The target is the ATP synthase F1 complex delta/epsilon subunit N-terminal domain-containing protein from unclassified Candidatus Omnitrophota.

Target sequence: MPIINIISIHKVIYKGRAESIILPGDTGVFEVMAFHKNIMSRLLRGNIEVDGTHFPIARGVVKVEGNTVTAVVEEE

Starting antibody Fv, with heavy (HC) and light (LC) chains each numbered sequentially: VH: EVKLVESGGGLVKPGGSLKLSCAASGFTFSDYYMSWVRQTPEKRLEWVATIFRRGKTIYSLDSVKGRFTFFRDNARNTLYLQMSSLRSEDTAMYFCSRANVIHSLEYWGQGTLVTVSS VL: DVLMTQTPLSLPVGLGDQASISCRSSQSLDEDDGIYSVEWYLQKPGQSPKLLIYKISDRFSGVPDRFSGSGSGTDFTLKISRVEAEDLGVYYCFQVGVYINTFGGGTKLEIK

The two are predicted to dock like this:
Amino acid sequence: MPIINIISIHKVIYKGRAESIILPGDTGVFEVMAFHKNIMSRLLRGNIEVDGTHFPIARGVVKVEGNTVTAVVEEE
Amino acid sequence: EVKLVESGGGLVKPGGSLKLSCAASGFTFSDYYMSWVRQTPEKRLEWVATIFRRGKTIYSLDSVKGRFTFFRDNARNTLYLQMSSLRSEDTAMYFCSRANVIHSLEYWGQGTLVTVSS
Amino acid sequence: DVLMTQTPLSLPVGLGDQASISCRSSQSLDEDDGIYSVEWYLQKPGQSPKLLIYKISDRFSGVPDRFSGSGSGTDFTLKISRVEAEDLGVYYCFQVGVYINTFGGGTKLEIK
């Protein structure tokens, strides 16, 4: 079960558990679930979608490492 | 309009069983987490469980694990709680509540009373 | 389990006064296995609880701006800037944790 951290330079936007995290990657929208490979990706303007809840961002980067998804973003 | 209606409460003896239902309407049920919360006679609130959108992931109090089974039927917009091996400390008003990632208990039903007494 | 210690247990106030309710968690927002968030709920007499504040300080839809939440670490506060009669009832803080969630013991807001 992934843990998602969405962080800006000012604050933690969201931290919690999720079954599905959909990210607006620079090579296309992609989904992180359990057993996802480790990756890093740039994030484009769009929404990080955590189990159906939208978090709008202007840009960012994401790292998937083990059970943890960490997105460092600029809010919309 | 969001509506949640619990049912199935009643009086049971210790060791007994009950099945609670929570009928949901006014929203797309399968898009939301659902939770059970109980309120004791002393008016203390206890979060009991959260069941994720697909019904596959469930977190619950340790004290109810192995005794309470939580499930949802997304086709029928209904949340269920099957209780067994009931104890006097399970006596409470049982509420269901709609949840999502950022609102843990955003809308609540009216509750259904479970009394466990000899 | 994370304990939420809520004070005071009873808070008599006059109408129009400011009220302040405190919650302390046994684990911190800053710890890896600590709490993720704090929420506040109001249960008016004869009613089900209702969400007031989520993510420590954000007001839920329809909640008046006289309600404000704040806090960090282990210490969290709900303030009501000008108490109205409709604000009476029992207030509960609620921690969102890694695996389990926990309510505080409640604070009864009443007119003196």

Every structure here, and every verdict on binding, comes from computation rather than measurement.

Q: Is predicted binding diminished in the HC N100→R / LC Y36→W / LC V98→I variant?

A: Yes, greatly. In the parent, LC Y36 rests against target K15 and G16, while HC N100 and LC V98 graze target T53 and R17, respectively. The variant yields no reliable pose, so crowding by the larger side chains is only a guess.

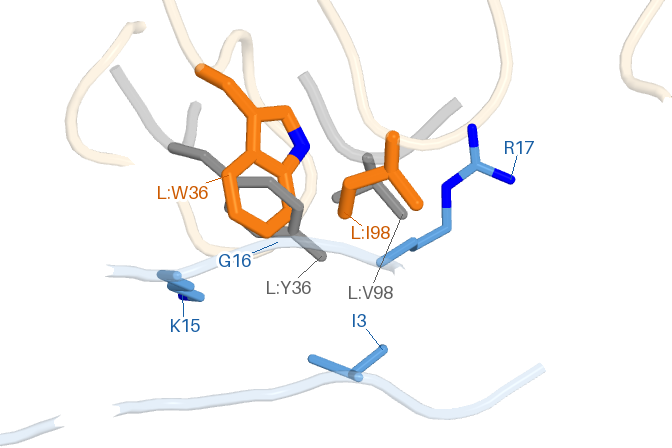
LC Y36→W / LC V98→I near target I3, K15, G16 and R17, with old side chains gray, new ones orange and target residues blue. The close-ups each come from a single predicted structure, whose polar contacts are dashed; some don't hold up in repeat predictions, and the text doesn't count them.

Q: Any predicted benefit from HC K56→R / HC V101→P?

A: Yes, and this becomes the parent. HC 56 still only brushes target E19. In CDR-H3, proline keeps valine's contacts with target Y14, V50 and T53, though not F55. It may stiffen the loop against this largely hydrophobic patch, but either substitution could be responsible.

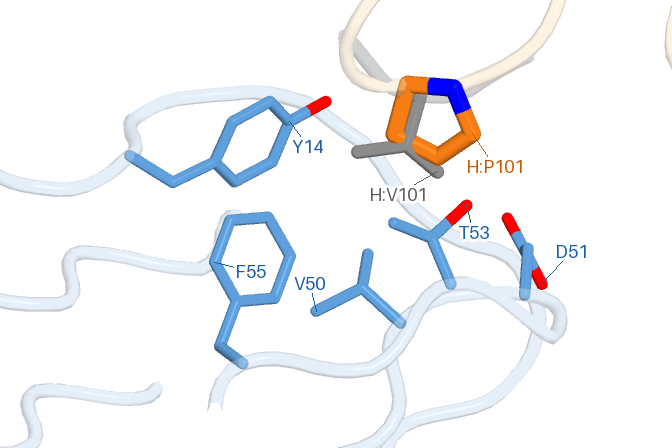
HC V101→P beside target Y14, V50, D51, T53 and F55.

Q: Is the HC I58→A / LC Y99→D variant expected to bind worse?

A: No, better, and both substitutions carry forward. In CDR-L3, tyrosine's packing against target R17 gives way to a salt bridge, a plausible source of the gain. HC 58 has no lasting contact either way, but its neighbors shift: HC T57 releases target M1 and E19, while HC R54 engages E19 and HC R56 meets M1.

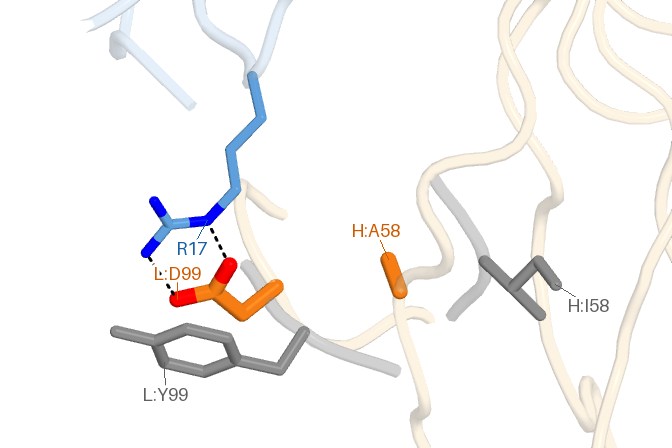
LC Y99→D / HC I58→A with target R17.

Q: Does HC Y33→D / LC D99→R raise, lower or preserve modelled binding?

A: It lowers it sharply, and the pose changes. HC 33 loses its hydrogen bond and packing with target D51, and LC 99 loses its salt bridge to target R17. Each substitution puts a like charge where a partner used to be, so repulsion is a reasonable suspect.

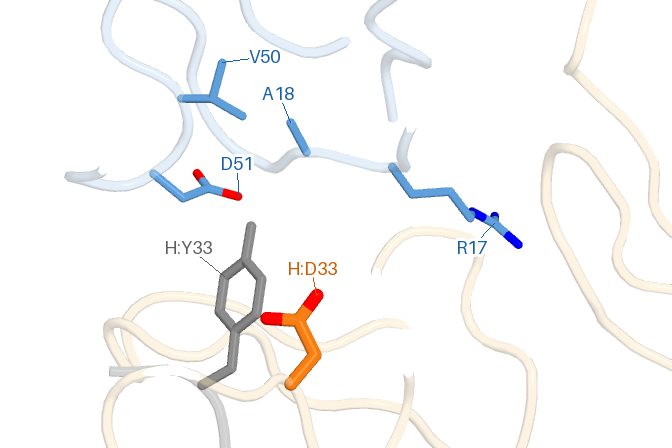
HC Y33→D near target R17, A18, V50 and D51.

Q: Is the predicted effect of HC Y33→F / HC R56→Y on affinity positive, negative or null?

A: Strongly negative, with no dependable pose. Phenylalanine lacks the hydroxyl that bonds to target D51, and tyrosine removes a positive charge lying against target M1 and E19. Either loss could matter.

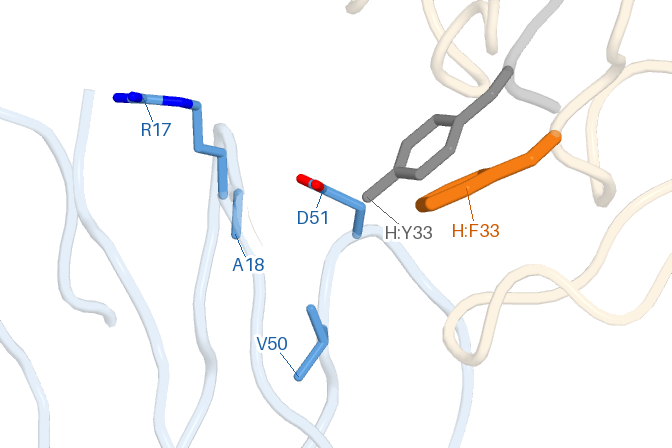
HC Y33→F near target R17, A18, V50 and D51.

Q: Does the HC D31→N / HC P101→Y variant show diminished binding in the model?

A: Yes, severely, and no convincing complex forms. The parent's HC D31 only skims target D51, whereas HC P101 nestles against target Y14, V50, T53 and F55. Tyrosine may be too bulky there.

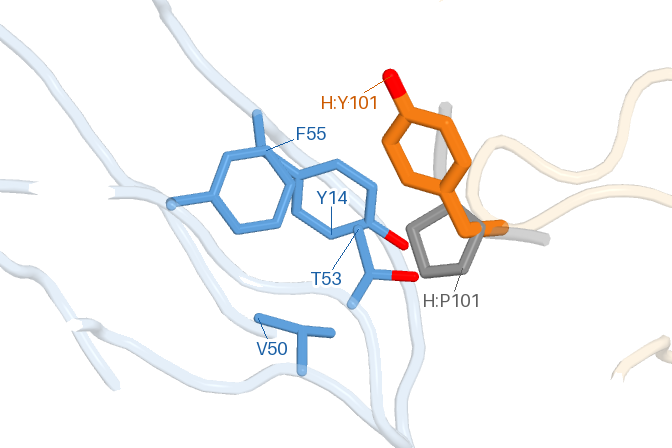
HC P101→Y beside target Y14, V50, T53 and F55.

Q: Any computed benefit from HC R54→K / HC P101→G / LC Y36→I?

A: None; the set is a major liability and leaves the pose uncertain. Lysine retains the charge beside target E19. Glycine, however, removes proline's rigidity and packing surface, and isoleucine replaces the ring against target Y14 and K15.

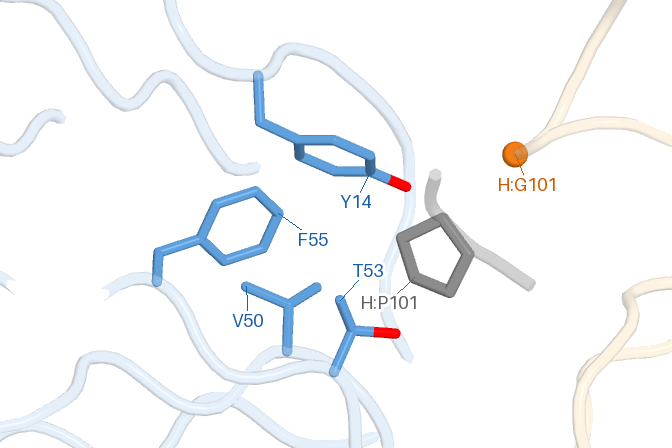
HC P101→G beside target Y14, V50, T53 and F55.

Q: Is HC R56→K / HC P101→V / HC E106→Y predicted to bind worse?

A: Yes, far worse. Lysine keeps target M1 but loses arginine's contacts with target E19. Valine touches the same residues as proline, although neighboring HC I102 lets go of target F55. HC 106 makes no lasting contact. Two substitutions restore starting residues, which hints that HC R56, HC P101 or both are useful.

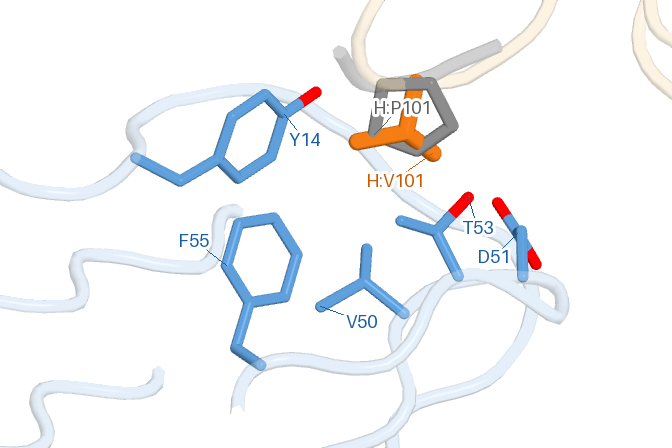
HC P101→V beside target Y14, V50, D51, T53 and F55.

Q: Does HC Y59→D / HC A99→S / HC N100→T raise, lower or preserve predicted binding?

A: It raises it, giving a new parent. HC 59 and 99 make no lasting contact before or after, and HC 100 still grazes target T53. Elsewhere, LC D30 reaches target V12, LC Y36 hydrogen-bonds to target K15, and LC D99 adds packing against target R17. HC P101 loses target F55, and LC Y36 loses target Y14. The benefit may be indirect.

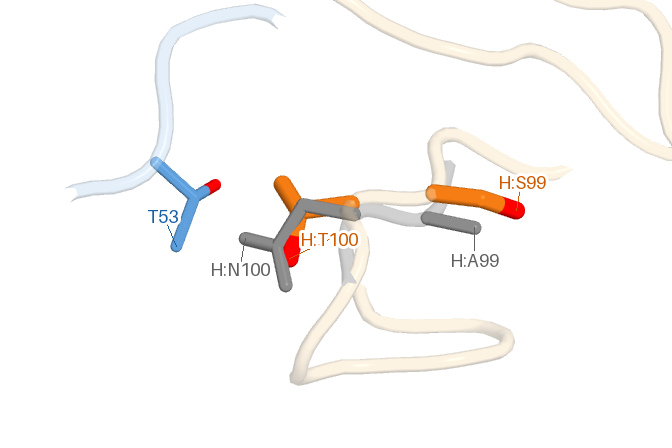
HC N100→T / HC A99→S near target T53.

Q: Is the computed effect of HC R54→K / LC D30→S positive, negative or null?

A: About null, so the parent stays. Lysine preserves the packing and backbone hydrogen bond with target E19, as a similarly long, positive residue might. Serine drops the contact with target V12, which appears dispensable.

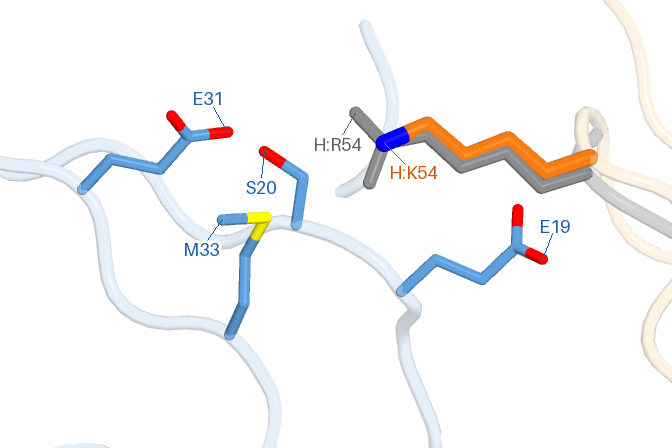
HC R54→K near target E19, S20, E31 and M33.

Q: Is predicted binding diminished in the HC T57→I variant?

A: No, it is enhanced, and isoleucine is kept. Both residues only brush target M1. A nonpolar side chain may suit that methionine better, but the contacts do not explain the gain.

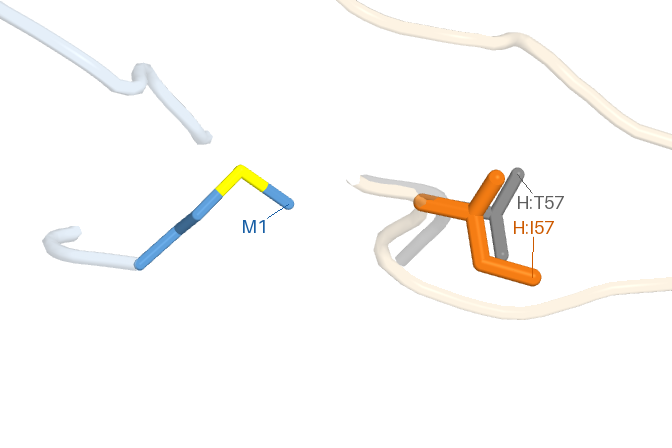
HC T57→I near target M1.

Q: Any predicted benefit from HC R53→A / LC D99→S?

A: None; it does substantial harm. Alanine keeps the backbone hydrogen bond to target E19 but gives up arginine's salt bridge, hydrogen bond and packing with target D51. Serine reduces the salt bridge with target R17 to a hydrogen bond. A new backbone bond between LC D32 and target K15 evidently cannot compensate.

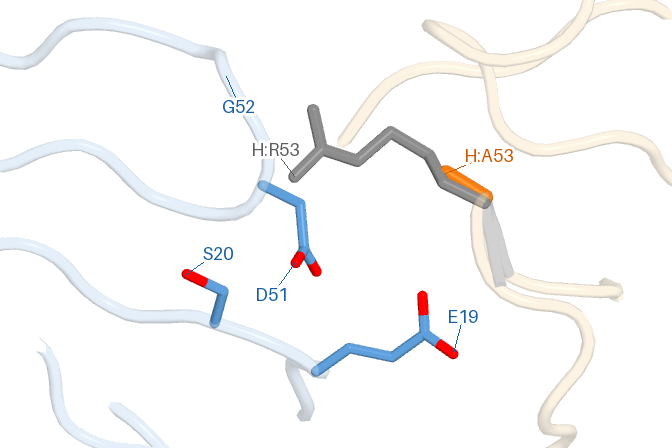
HC R53→A near target E19, S20, D51 and G52.

Q: Is the HC R53→Y variant expected to bind worse?

A: Yes, much worse. Tyrosine retains the hydrogen bonds and packing but cannot form the salt bridge to target D51. HC R56 also slips off target E19, and LC D30 off target V12. With only one substitution involved, this suggests that the positive charge matters.

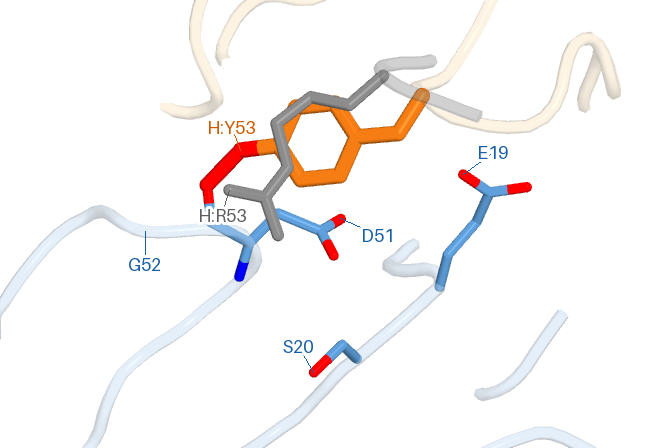
HC R53→Y near target E19, S20, D51 and G52.

Q: Does LC Y36→G raise, lower or preserve modelled binding?

A: It lowers it markedly. Without the ring, this CDR-L1 position no longer touches target K15. LC I35 takes up that contact and other new ones appear, but losses include the salt bridge from LC D99 to target R17. The tyrosine probably helps seat the whole light chain.

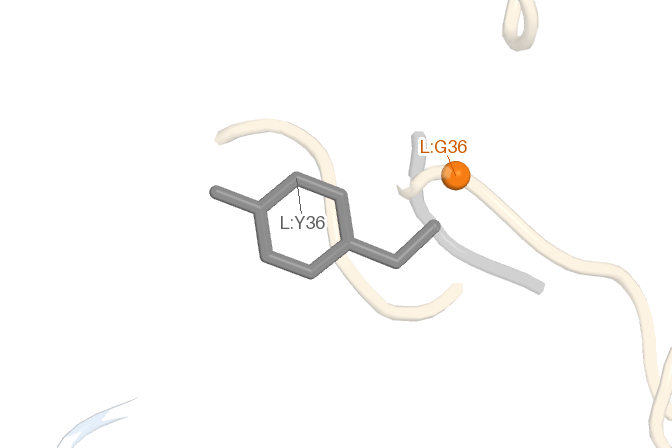
LC Y36→G, with the old binder laid onto the new pose and no target residue close enough to draw.

Q: Is the predicted effect of HC Y33→T / LC Y36→H / LC D99→E positive, negative or null?

A: Strongly negative. Histidine still lies against target K15, and glutamate keeps the salt bridge to target R17. Threonine, however, scarcely reaches target D51, making the lost tyrosine hydrogen bond and packing the likeliest cause.

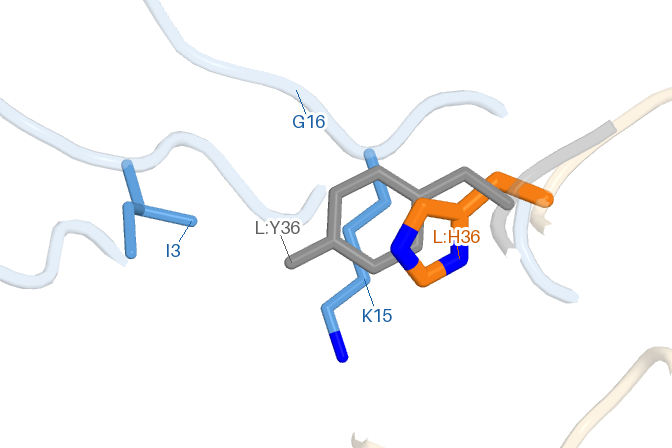
LC Y36→H near target I3, K15 and G16.

Q: Is computed binding diminished with HC F52→I / HC P101→I?

A: Yes, greatly. HC F52 spans target M1, R17, A18 and E19, while isoleucine reaches only M1 and E19. Adjacent HC R53 and R54 lose backbone hydrogen bonds to target E19, and R53 also loses its bond to the target D51 backbone. HC I101 adds target F55 to proline's contacts, so disruption of CDR-H2 seems the better explanation.

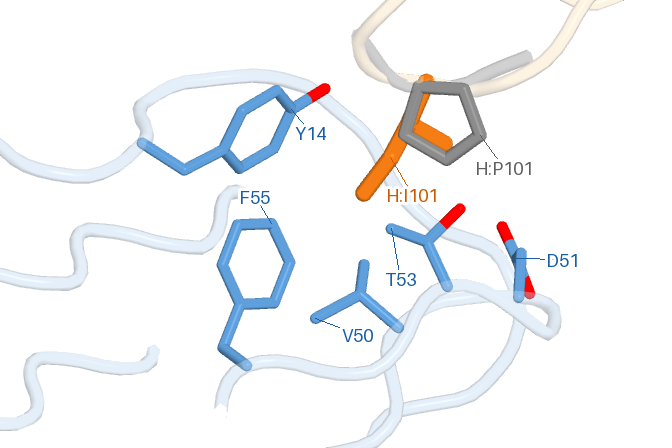
HC P101→I beside target Y14, V50, D51, T53 and F55.

Q: Any predicted benefit from HC Y33→F / HC I102→R?

A: None; it is a serious liability, with no trustworthy pose. The hydroxyl that bonds to target D51 is gone again, and a charge replaces the isoleucine against target Y14 and F55. Both changes look chemically unfavorable.

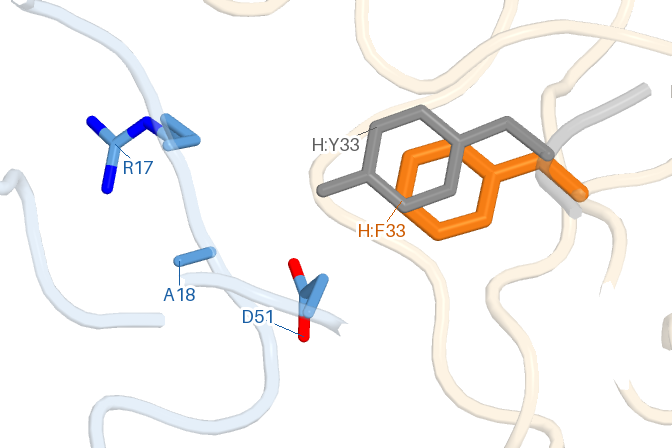
HC Y33→F near target R17, A18 and D51.

Q: Is HC Y33→S / HC T100→L expected to bind worse?

A: Yes, far worse, and the model settles on no pose. Serine has a hydroxyl but probably lacks the reach to target D51. Leucine adds bulk where threonine only grazes target T53, and may contribute too.

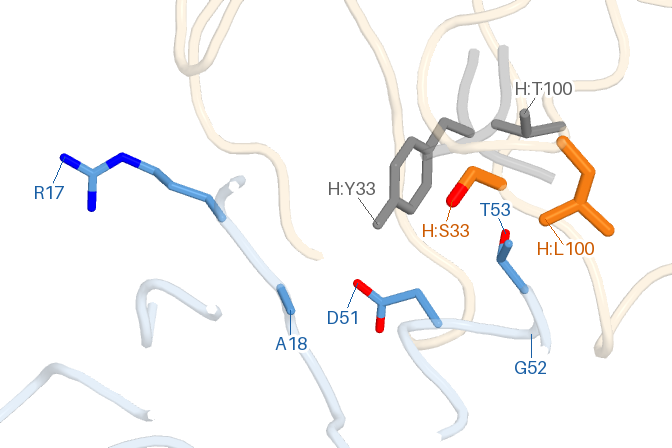
HC Y33→S / HC T100→L near target R17, A18, D51, G52 and T53.

The best design is the parent established by HC T57→I. It carries HC K56→R / T57→I / I58→A / Y59→D / A99→S / N100→T / V101→P and LC Y99→D, and is predicted to bind far better than the start, with a confidently modelled interface.

Final sequence: VH: EVKLVESGGGLVKPGGSLKLSCAASGFTFSDYYMSWVRQTPEKRLEWVATIFRRGRIADSLDSVKGRFTFFRDNARNTLYLQMSSLRSEDTAMYFCSRSTPIHSLEYWGQGTLVTVSS VL: DVLMTQTPLSLPVGLGDQASISCRSSQSLDEDDGIYSVEWYLQKPGQSPKLLIYKISDRFSGVPDRFSGSGSGTDFTLKISRVEAEDLGVYYCFQVGVDINTFGGGTKLEIK

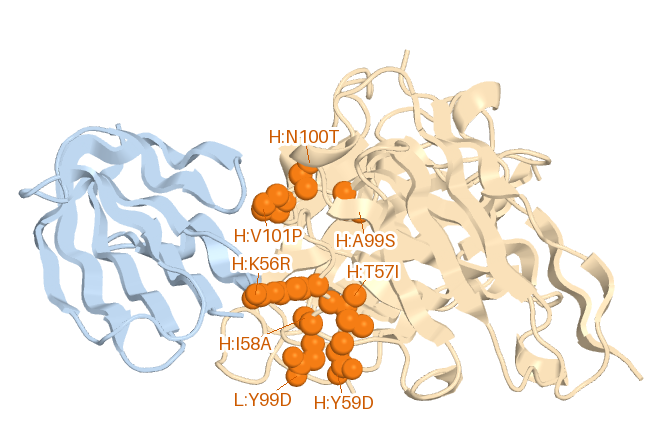
The final complex, with the target pale blue, the binder pale orange and side chains that differ from the start as orange spheres.

The predictions favor complementary charges: arginine at HC 53 for target D51, aspartate at LC 99 for target R17, and long, positive residues at HC 54 and 56 beside target E19. They also favor aromatics, with HC F52 across target M1 and R17 to E19, LC Y36 against target K15, and HC Y33 hydrogen-bonding to target D51. Every variant replacing HC Y33 fares far worse, though none changes it alone.

For the patch of target Y14, V50, T53 and F55, the models prefer compact, nonpolar HC P101 and I102, and isoleucine also helps at HC 57 near target M1. They argue most directly against losing the arginine at HC 53 or the side chain at LC 36. More tentatively, avoid like charges facing target D51 or R17, and large, charged or very flexible replacements at HC 101 and 102.